The target is an anti-sigma factor antagonist from Actinomycetes, or possibly one domain of it: MTEPDLTVDQQIHEAGPVLLKVTGELDHHTAPRLTQALEDIHLSPGTALVVDLCDLTYCDSTGITVLVTAYQRAEAAGSSFSLAGLGRDLTRMFQTVGLDQVFALHPTTDAAVAAVRH

The starting binder is a 119-residue nanobody, numbered here sequentially: QLQLVESGGGLVQAGGSLRLSCTASGRTNHMGWFRQGPGKEREFVALIRRRRGSTYYADSVKGRFTISRDNAKNTLYLQMNSLKSEDTAVYYCAAARLVILGYFPADYWGKGTRVTVSS

Predicted starting complex, target first:
């Protein structure tokens, strides 16, 4: 059995936020799996979604579009949305393309959860 | 510590062919080739993704070079055809954990193998 190109694991942090861990390669072939996982999450005022990218190994413009769409859904619903697990390299790349002006970026899920006032 | 060892460089006449190999000491994600010509900055040549095997080439080598990999052997290849004098360079094997929006920020580098194309 071959490993899937992308896995998405959902958990509820004990402090309340939904954690969504994305592992592998995010592109136009795998984007529907992440889109479905994101659409299955209920967003409302007082909810928080943290997407953990620490094991992301590939991302193209389709993948970025999925994340931006999820951010926009969260903003419209009055919930918080942030990205976590960015190492130095991923953070630098997001800054290079201006994505740090869109997303709240945190080094760890714990830091992202701590930043959420819930 | 991942190590990358290139081989297959040498002297070849213009129009000729050469195949480079790079053996990694362990499992890698994305792999690629860079080159540095005399008096020039190091430049991207090609990369290949681990999972899908998708390939990307610099415009200057497209149609002439083919990158491939054997994940079971941790080995990367570069088949270079229709070689030109401007292909003369030290060729470096590179590995990266992450590729995003066309950026290949290599985490590991080989020591390089010299390719000289004579007219």
């Amino acid at each position: 059995m071959t490993e899937p190109d992308l896995t998405v694991d959902q958990q509820i942090h004990e402090a309340g936020p939904v954690l969504l861990k994305v592992t592998g390669e995010l592109d136009h072939h795998t984007a529907p799996r992440l889109t479905q996982a994101l659409e299955d999450i209920h967003l409302s005022p007082g909810t928080a979604l943290v997407v953990d990218l620490c094991d992301l190994t590939y991302c193209d413009s389709t993948g970025i579009t999925v994340l931006v769409t999820a951010y926009q859904r969260a903003e419209a619903a009055g919930s918080s949305f942030s990205l976590a697990g960015l190492g130095r390299d991923l953070t630098r790349m997001f800054q290079t393309v201006g994505l740090d002006q869109v997303f709240a970026l945190h080094p760890t899920t714990d830091a992202a959860v701590a930043a959420v006032r819930h | 510590q991942l190590q990358l060892v290139e081989s297959g460089g040498g002297l070849v006449q213009a129009g000729g062919s050469l195949r480079l190999s790079c053996t990694a000491s362990g499992r890698t994600n994305h792999m690629g080739w860079f080159r540095q010509g005399p008096g020039k900055e190091r430049e991207f040549v090609a990369l290949i993704r681990r999972r899908r095997g998708s390939t990307y080439y610099a415009d200057s080598v497209k149609g002439r070079f083919t990158i491939s990999r054997d994940n079971a052997k941790n080995t990367l290849y570069l088949q270079m055809n229709s070689l030109k004098s401007e292909d003369t360079a030290v060729y470096y094997c590179a590995a990266a954990r992450l590729v995003i929006l066309g950026y290949f920020p290599a985490d590991y580098w080989g020591k390089g193998t010299r390719v000289t194309v004579s007219s």

The site on the target has three parts: an acidic patch (Glu3, Asp5, Glu25, Asp27), a loop from Leu56 to Asp60 with backbone available for hydrogen bonding, and a helix bearing Asp89, Leu90, Met93 and Phe94.

All structures and effects come from comparing computed models, not from measurements. Each mutant is built on the best design so far and judged against it, and its substitutions are kept only where stated.

## Tryptophan at 49

Binder Arg49 forms salt bridges with target Glu25 and Asp27 and rests against Tyr58. What does p.Arg49Trp do to complex formation?

It is predicted to be strongly disfavoured. Tryptophan finds no stable contact, and binder Tyr56 loses its hydrogen bond to target Tyr58. A neutral ring is probably a poor substitute for a positive charge between two carboxylates.

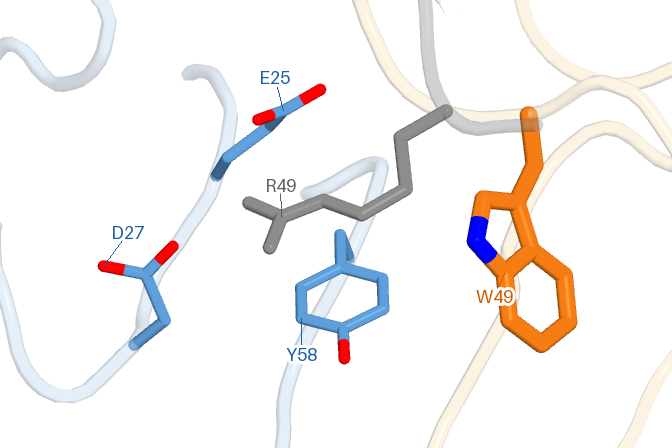
The p.Arg49Trp substitution, old side chain in gray and new in orange, with target Glu25, Asp27 and Tyr58 in blue. Here and below, any dashes link polar atoms that lie close in one sampled model; the text counts only contacts that most of the models share.

## Positions 30 and 99

Binder His30 hydrogen-bonds to the backbone of target Thr57, binder Val99 pairs backbones with target Thr57 and Cys59, and both touch Tyr58. How does p.His30Phe + p.Val99Ile affect the favourability of binding?

It falls sharply in the model. Ile99 preserves valine's contacts, while Phe30 touches the loop without the hydrogen bond. That loss may matter, though the two substitutions cannot be separated.

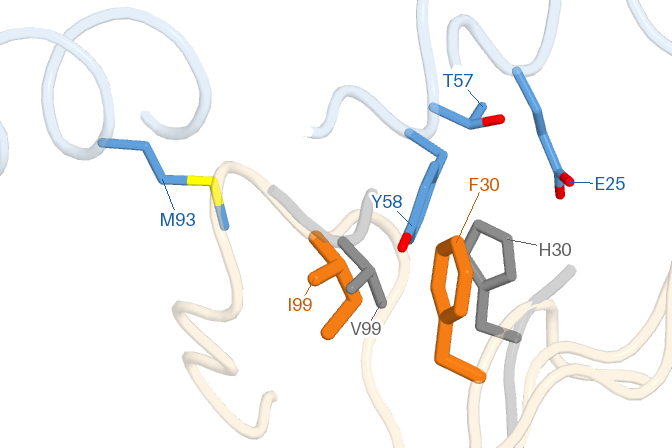
The p.His30Phe + p.Val99Ile pair with target Glu25, Thr57, Tyr58 and Met93.

## Isoleucine at 106

Binder Ala106 has no lasting contact with the target. What affinity change should we expect from p.Ala106Ile?

A predicted increase, making this the best design so far. Ile106 also lacks a stable contact, although binder Asn29 now meets target Thr57. The contacts do not clearly explain the gain.

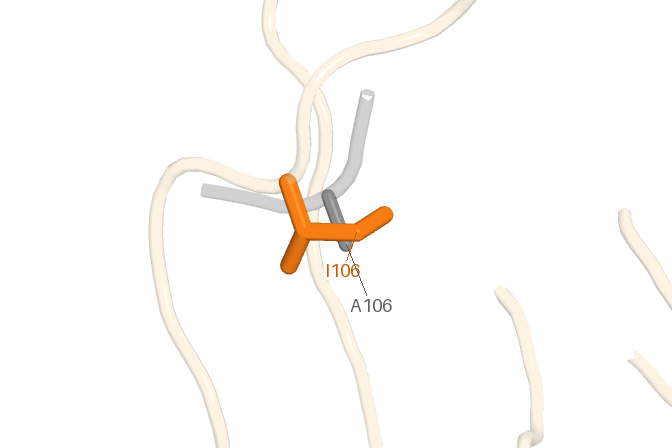
The p.Ala106Ile substitution, with no target residue near enough to draw.

## Positions 51 and 52

Binder Arg51 forms a salt bridge with target Glu3, while binder Arg52 pairs with target Asp5 and Asp27 and touches His29. Does binding weaken with p.Arg51Gln + p.Arg52Gly?

No, it is predicted to stay about level. Gln51 hydrogen-bonds to target Glu3, and Gly52 only grazes Asp5. Why losing these salt bridges costs so little is unclear.

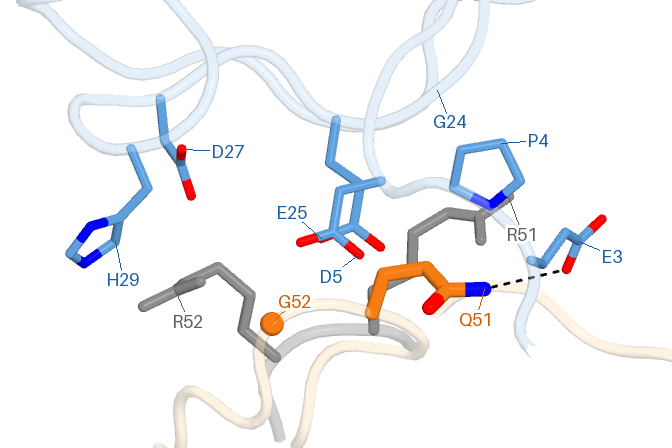
The p.Arg51Gln + p.Arg52Gly pair with target Glu3, Asp5, Glu25, Asp27 and His29.

## Tyrosine at 49

With p.Arg49Tyr, a phenol replaces the arginine bridging target Glu25 and Asp27. Which binds more tightly, this mutant or the best design so far?

The best design so far, by a wide predicted margin. Tyr49 lies against target Glu25 and Tyr58, but packing apparently cannot replace charge pairing.

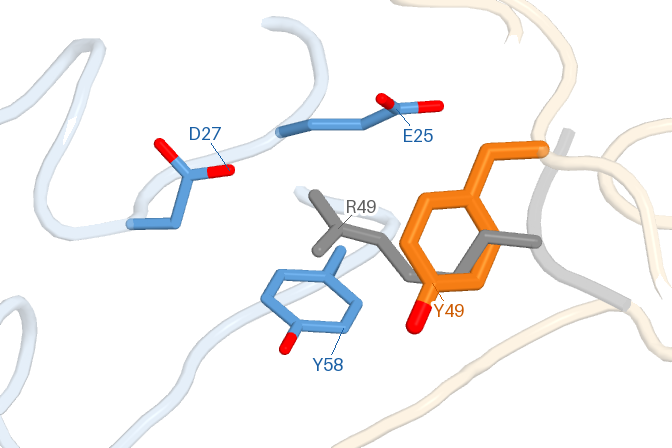
The p.Arg49Tyr substitution with target Glu25, Asp27 and Tyr58.

## Positions 49 and 52

The pair p.Arg49Val + p.Arg52Phe replaces arginines that together engage target Asp5, Glu25 and Asp27. What is the predicted effect on binding?

Decline, and a steep one. Val49 touches target Glu25 and Tyr58, and Phe52 touches Asp5. These nonpolar side chains probably leave the acids poorly compensated.

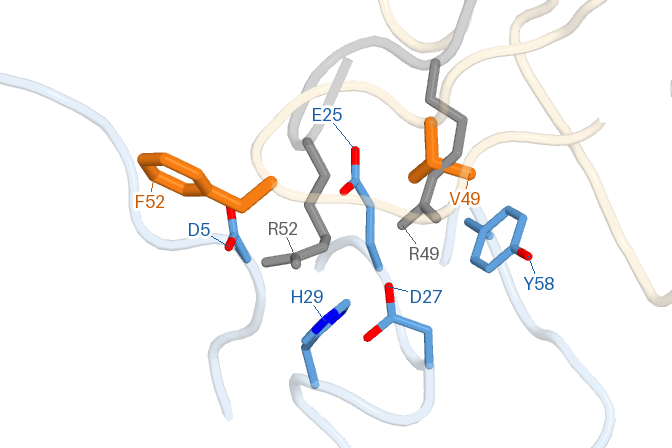
The p.Arg49Val + p.Arg52Phe pair with target Asp5, Glu25, Asp27, His29 and Tyr58.

## Positions 51 and 97

Binder Arg51 pairs with target Glu3, and binder Arg97 hydrogen-bonds to the backbone of target Cys54. How does complex formation fare with p.Arg51Asn + p.Arg97Met?

It is predicted to be essentially unaffected. Asn51 still contacts target Asp5 and Glu25, while Met97 brushes Thr57. Neither arginine seems essential.

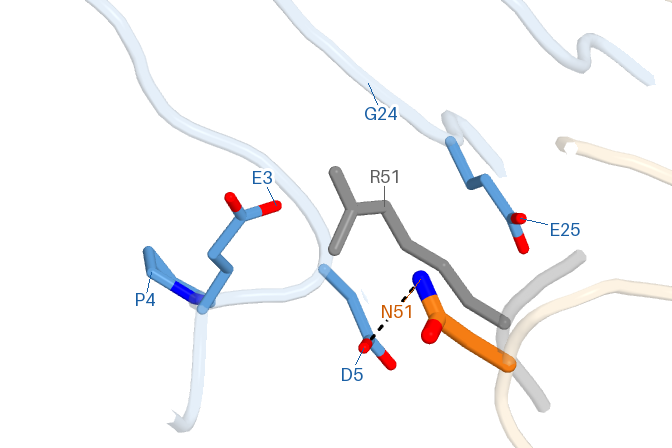
The p.Arg51Asn substitution with target Glu3, Asp5 and Glu25.

## Serine at 27

Binder Arg27 also forms a salt bridge with target Glu3. Does p.Arg27Ser make binding more or less favourable?

Computed binding hardly moves. Serine makes no lasting contact, which suggests this bridge adds little, as is common for charge pairs exposed to water.

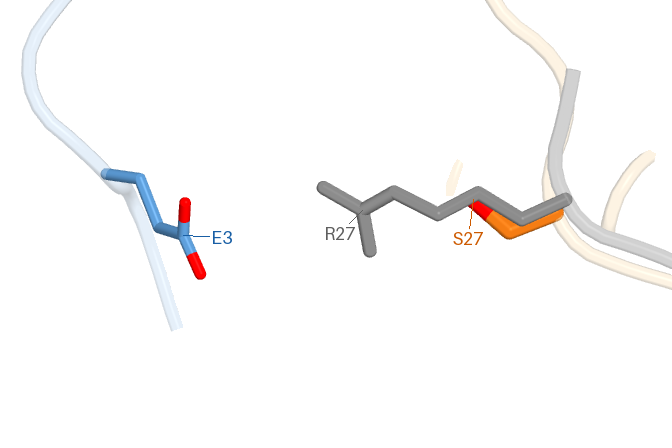
The p.Arg27Ser substitution with target Glu3.

## Positions 30 and 98

Binder His30 hydrogen-bonds to target Thr57, and binder Leu98 sits against target Leu56, Thr57 and Leu90. What happens to expected affinity with p.His30Leu + p.Leu98Met?

A large decrease is predicted. Met98 reaches further along the target helix, but Leu30 loses contact and binder Arg49 loses its bridge to target Asp27. Both mutants lacking His30 fare badly, which implicates it without isolating it.

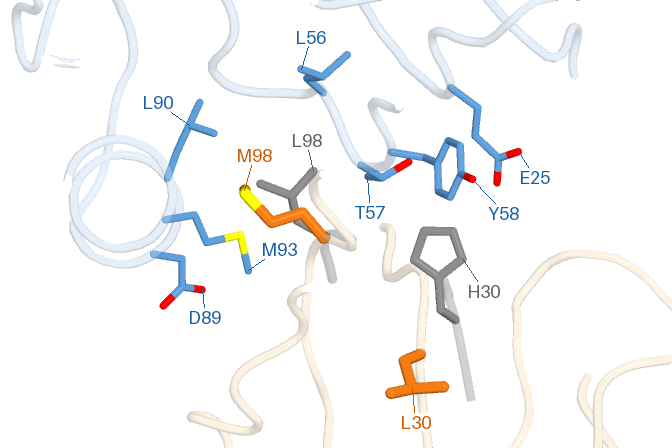
The p.His30Leu + p.Leu98Met pair with target Leu56, Thr57, Tyr58, Asp89, Leu90 and Met93.

## Serine at 98

The substitution p.Leu98Ser shortens that same leucine beside target Leu56, Thr57 and Leu90. Does binding go down?

No, it is predicted to go up, and Ser98 is kept. Serine touches only target Thr57, but binder Ile100 gains contact with target Leu56 and Tyr58, and binder Arg97 pairs with target Asp55. A smaller residue may let its neighbours settle closer.

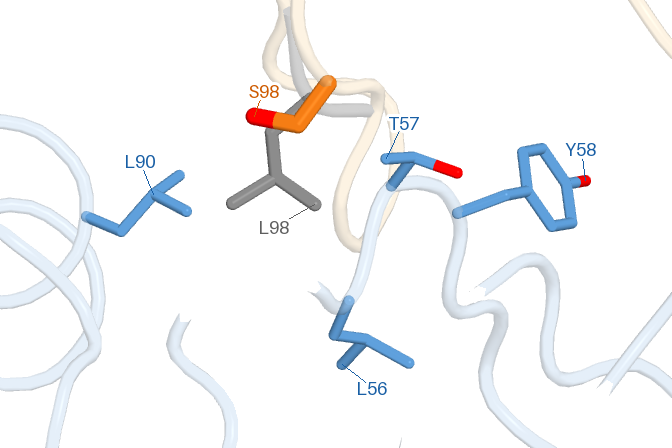
The p.Leu98Ser substitution with target Leu56, Thr57, Tyr58 and Leu90.

## Positions 54 and 105

Binder Ser54 has no stable target contact, while binder Pro105 touches target Asp89. Which binds more tightly, p.Ser54Thr + p.Pro105Leu or the best design so far?

The mutant is predicted to, so both substitutions carry forward. Thr54 stays off the target, Leu105 still meets Asp89, and binder Arg49 adds packing against target Asp27. Removing proline might relax the binder loop, but neither substitution can be credited alone.

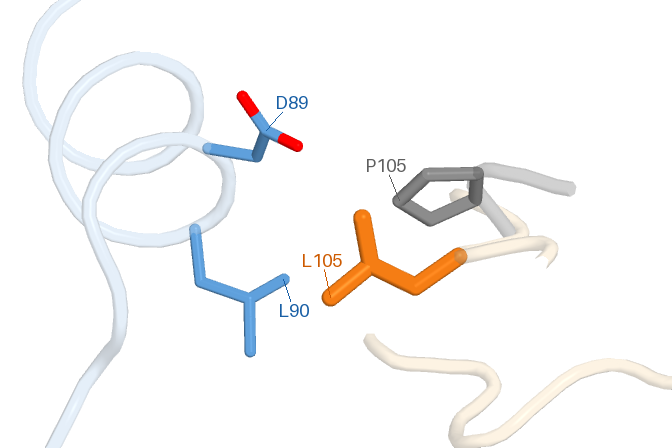
The p.Pro105Leu substitution with target Asp89 and Leu90.

## Tryptophan at 50

Binder Arg50 only skims target Glu25. What does p.Arg50Trp mean for complex formation?

Little or no change is predicted. Trp50 makes no persistent contact, so this position probably contributes little to the interface.

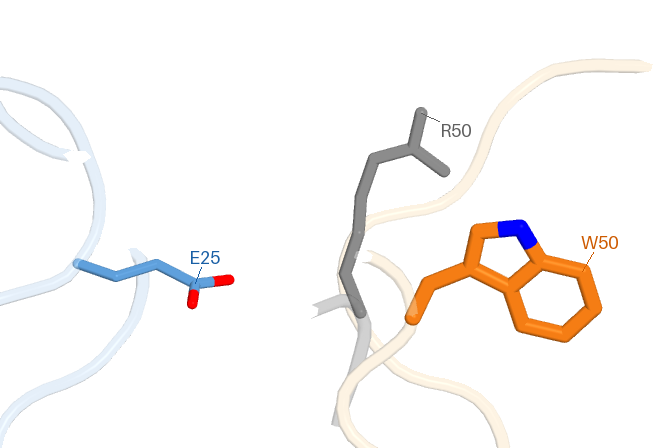
The p.Arg50Trp substitution with target Glu25.

## Threonine at 52

Binder Arg52 still bridges target Asp5 and Asp27 and leans on His29. How does the favourability of binding respond to p.Arg52Thr?

It drops steeply in the model. Thr52 scarcely reaches target Asp5 and Glu25. The lost bridges may contribute, but cannot be the whole story, since glycine was tolerated alongside Gln51 in an earlier design. Perhaps this loop accommodates flexible glycine better than branched threonine.

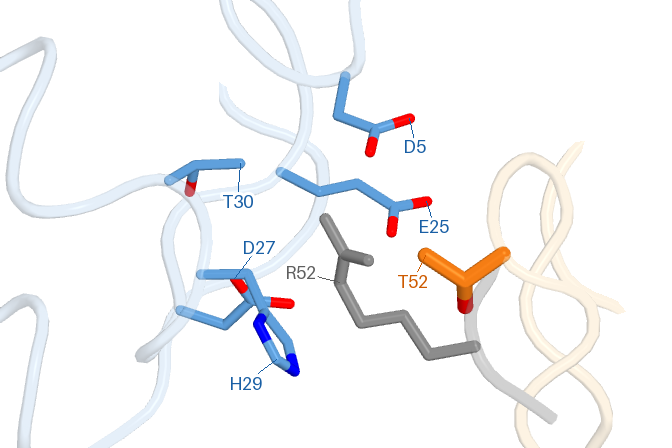
The p.Arg52Thr substitution with target Asp5, Glu25, Asp27 and His29.

## Positions 52 and 103

The pair p.Arg52Lys + p.Tyr103Lys changes that same bridging arginine and a tyrosine lying across target Asp89, Leu90 and Met93. What is the expected affinity change?

A large predicted decrease. Lys52 keeps the bridge to target Asp27 but not Asp5, and Lys103 touches only Met93. Either lysine's smaller charged group at 52 or the missing ring at 103 could be responsible.

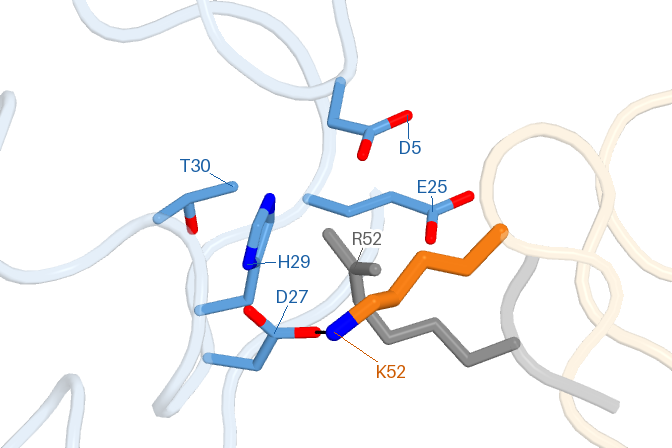
The p.Arg52Lys substitution with target Asp5, Glu25, Asp27 and His29.

## Positions 49 and 51

Binder Arg49 pairs with target Glu25 and Asp27, and binder Arg51 with target Glu3 and Asp5. Does p.Arg49Met + p.Arg51Trp reduce binding?

Yes, predicted binding falls greatly. Both new side chains touch the acidic patch, but neither forms salt bridges. Since position 51 has tolerated other substitutions, losing Arg49 is the likelier cause.

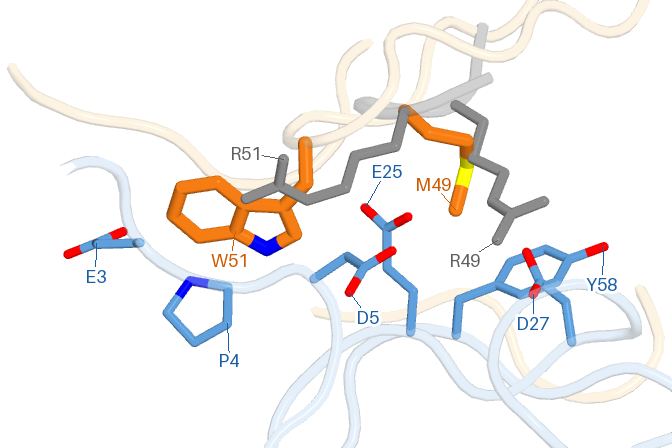
The p.Arg49Met + p.Arg51Trp pair with target Glu3, Asp5, Glu25, Asp27 and Tyr58.

## Positions 98 and 103

Binder Ser98 touches target Thr57, and binder Tyr103 covers target Asp89, Leu90 and Met93. What word sums up the modelled binding effect of p.Ser98His + p.Tyr103Ile?

Decline. His98 hydrogen-bonds to the backbone of target Leu56, but binder Ile100 loses contact there, and Ile103 reaches only target Met93. Bulk at 98, reduced helix coverage or both may be the cause.

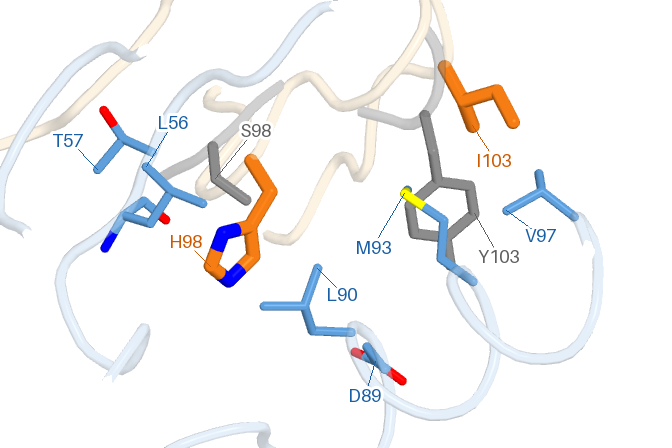
The p.Ser98His + p.Tyr103Ile pair with target Leu56, Thr57, Asp89, Leu90 and Met93.

## What this target wants

The best design overall carries p.Ser54Thr + p.Leu98Ser + p.Pro105Leu + p.Ala106Ile. Its interface is confidently modelled, and it is predicted to bind far better than the start: QLQLVESGGGLVQAGGSLRLSCTASGRTNHMGWFRQGPGKEREFVALIRRRRGTTYYADSVKGRFTISRDNAKNTLYLQMNSLKSEDTAVYYCAAARSVILGYFLIDYWGKGTRVTVSS

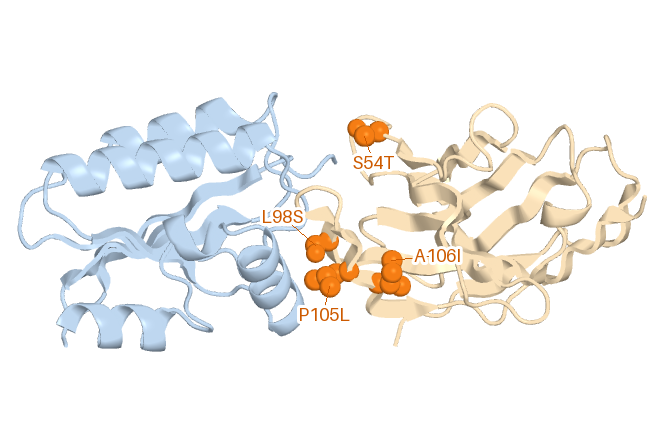
The final complex, with the target pale blue, the binder pale orange and the changed side chains as orange spheres.

At the acidic patch, the predictions favour arginine at binder position 49 and, less consistently, at 52. The binder's arginines at 27, 50, 51 and 97 appear replaceable, so placement seems to matter more than total charge.

Along the target loop, they favour keeping binder His30 with its hydrogen bond, the backbone pairing of Val99 and Leu101, and a small residue at 98 near hydrophobic Ile100, which spans loop and helix. Toward the helix, they favour aromatic Tyr103, although it was never changed alone. Ile106 and the Thr54 and Leu105 pair also help in the models, for less clear reasons.

The predictions argue against aromatic or nonpolar residues at binder position 49 and threonine at 52. More tentatively, they also discourage nonpolar replacements for His30, bulk at 98 and loss of the ring at 103.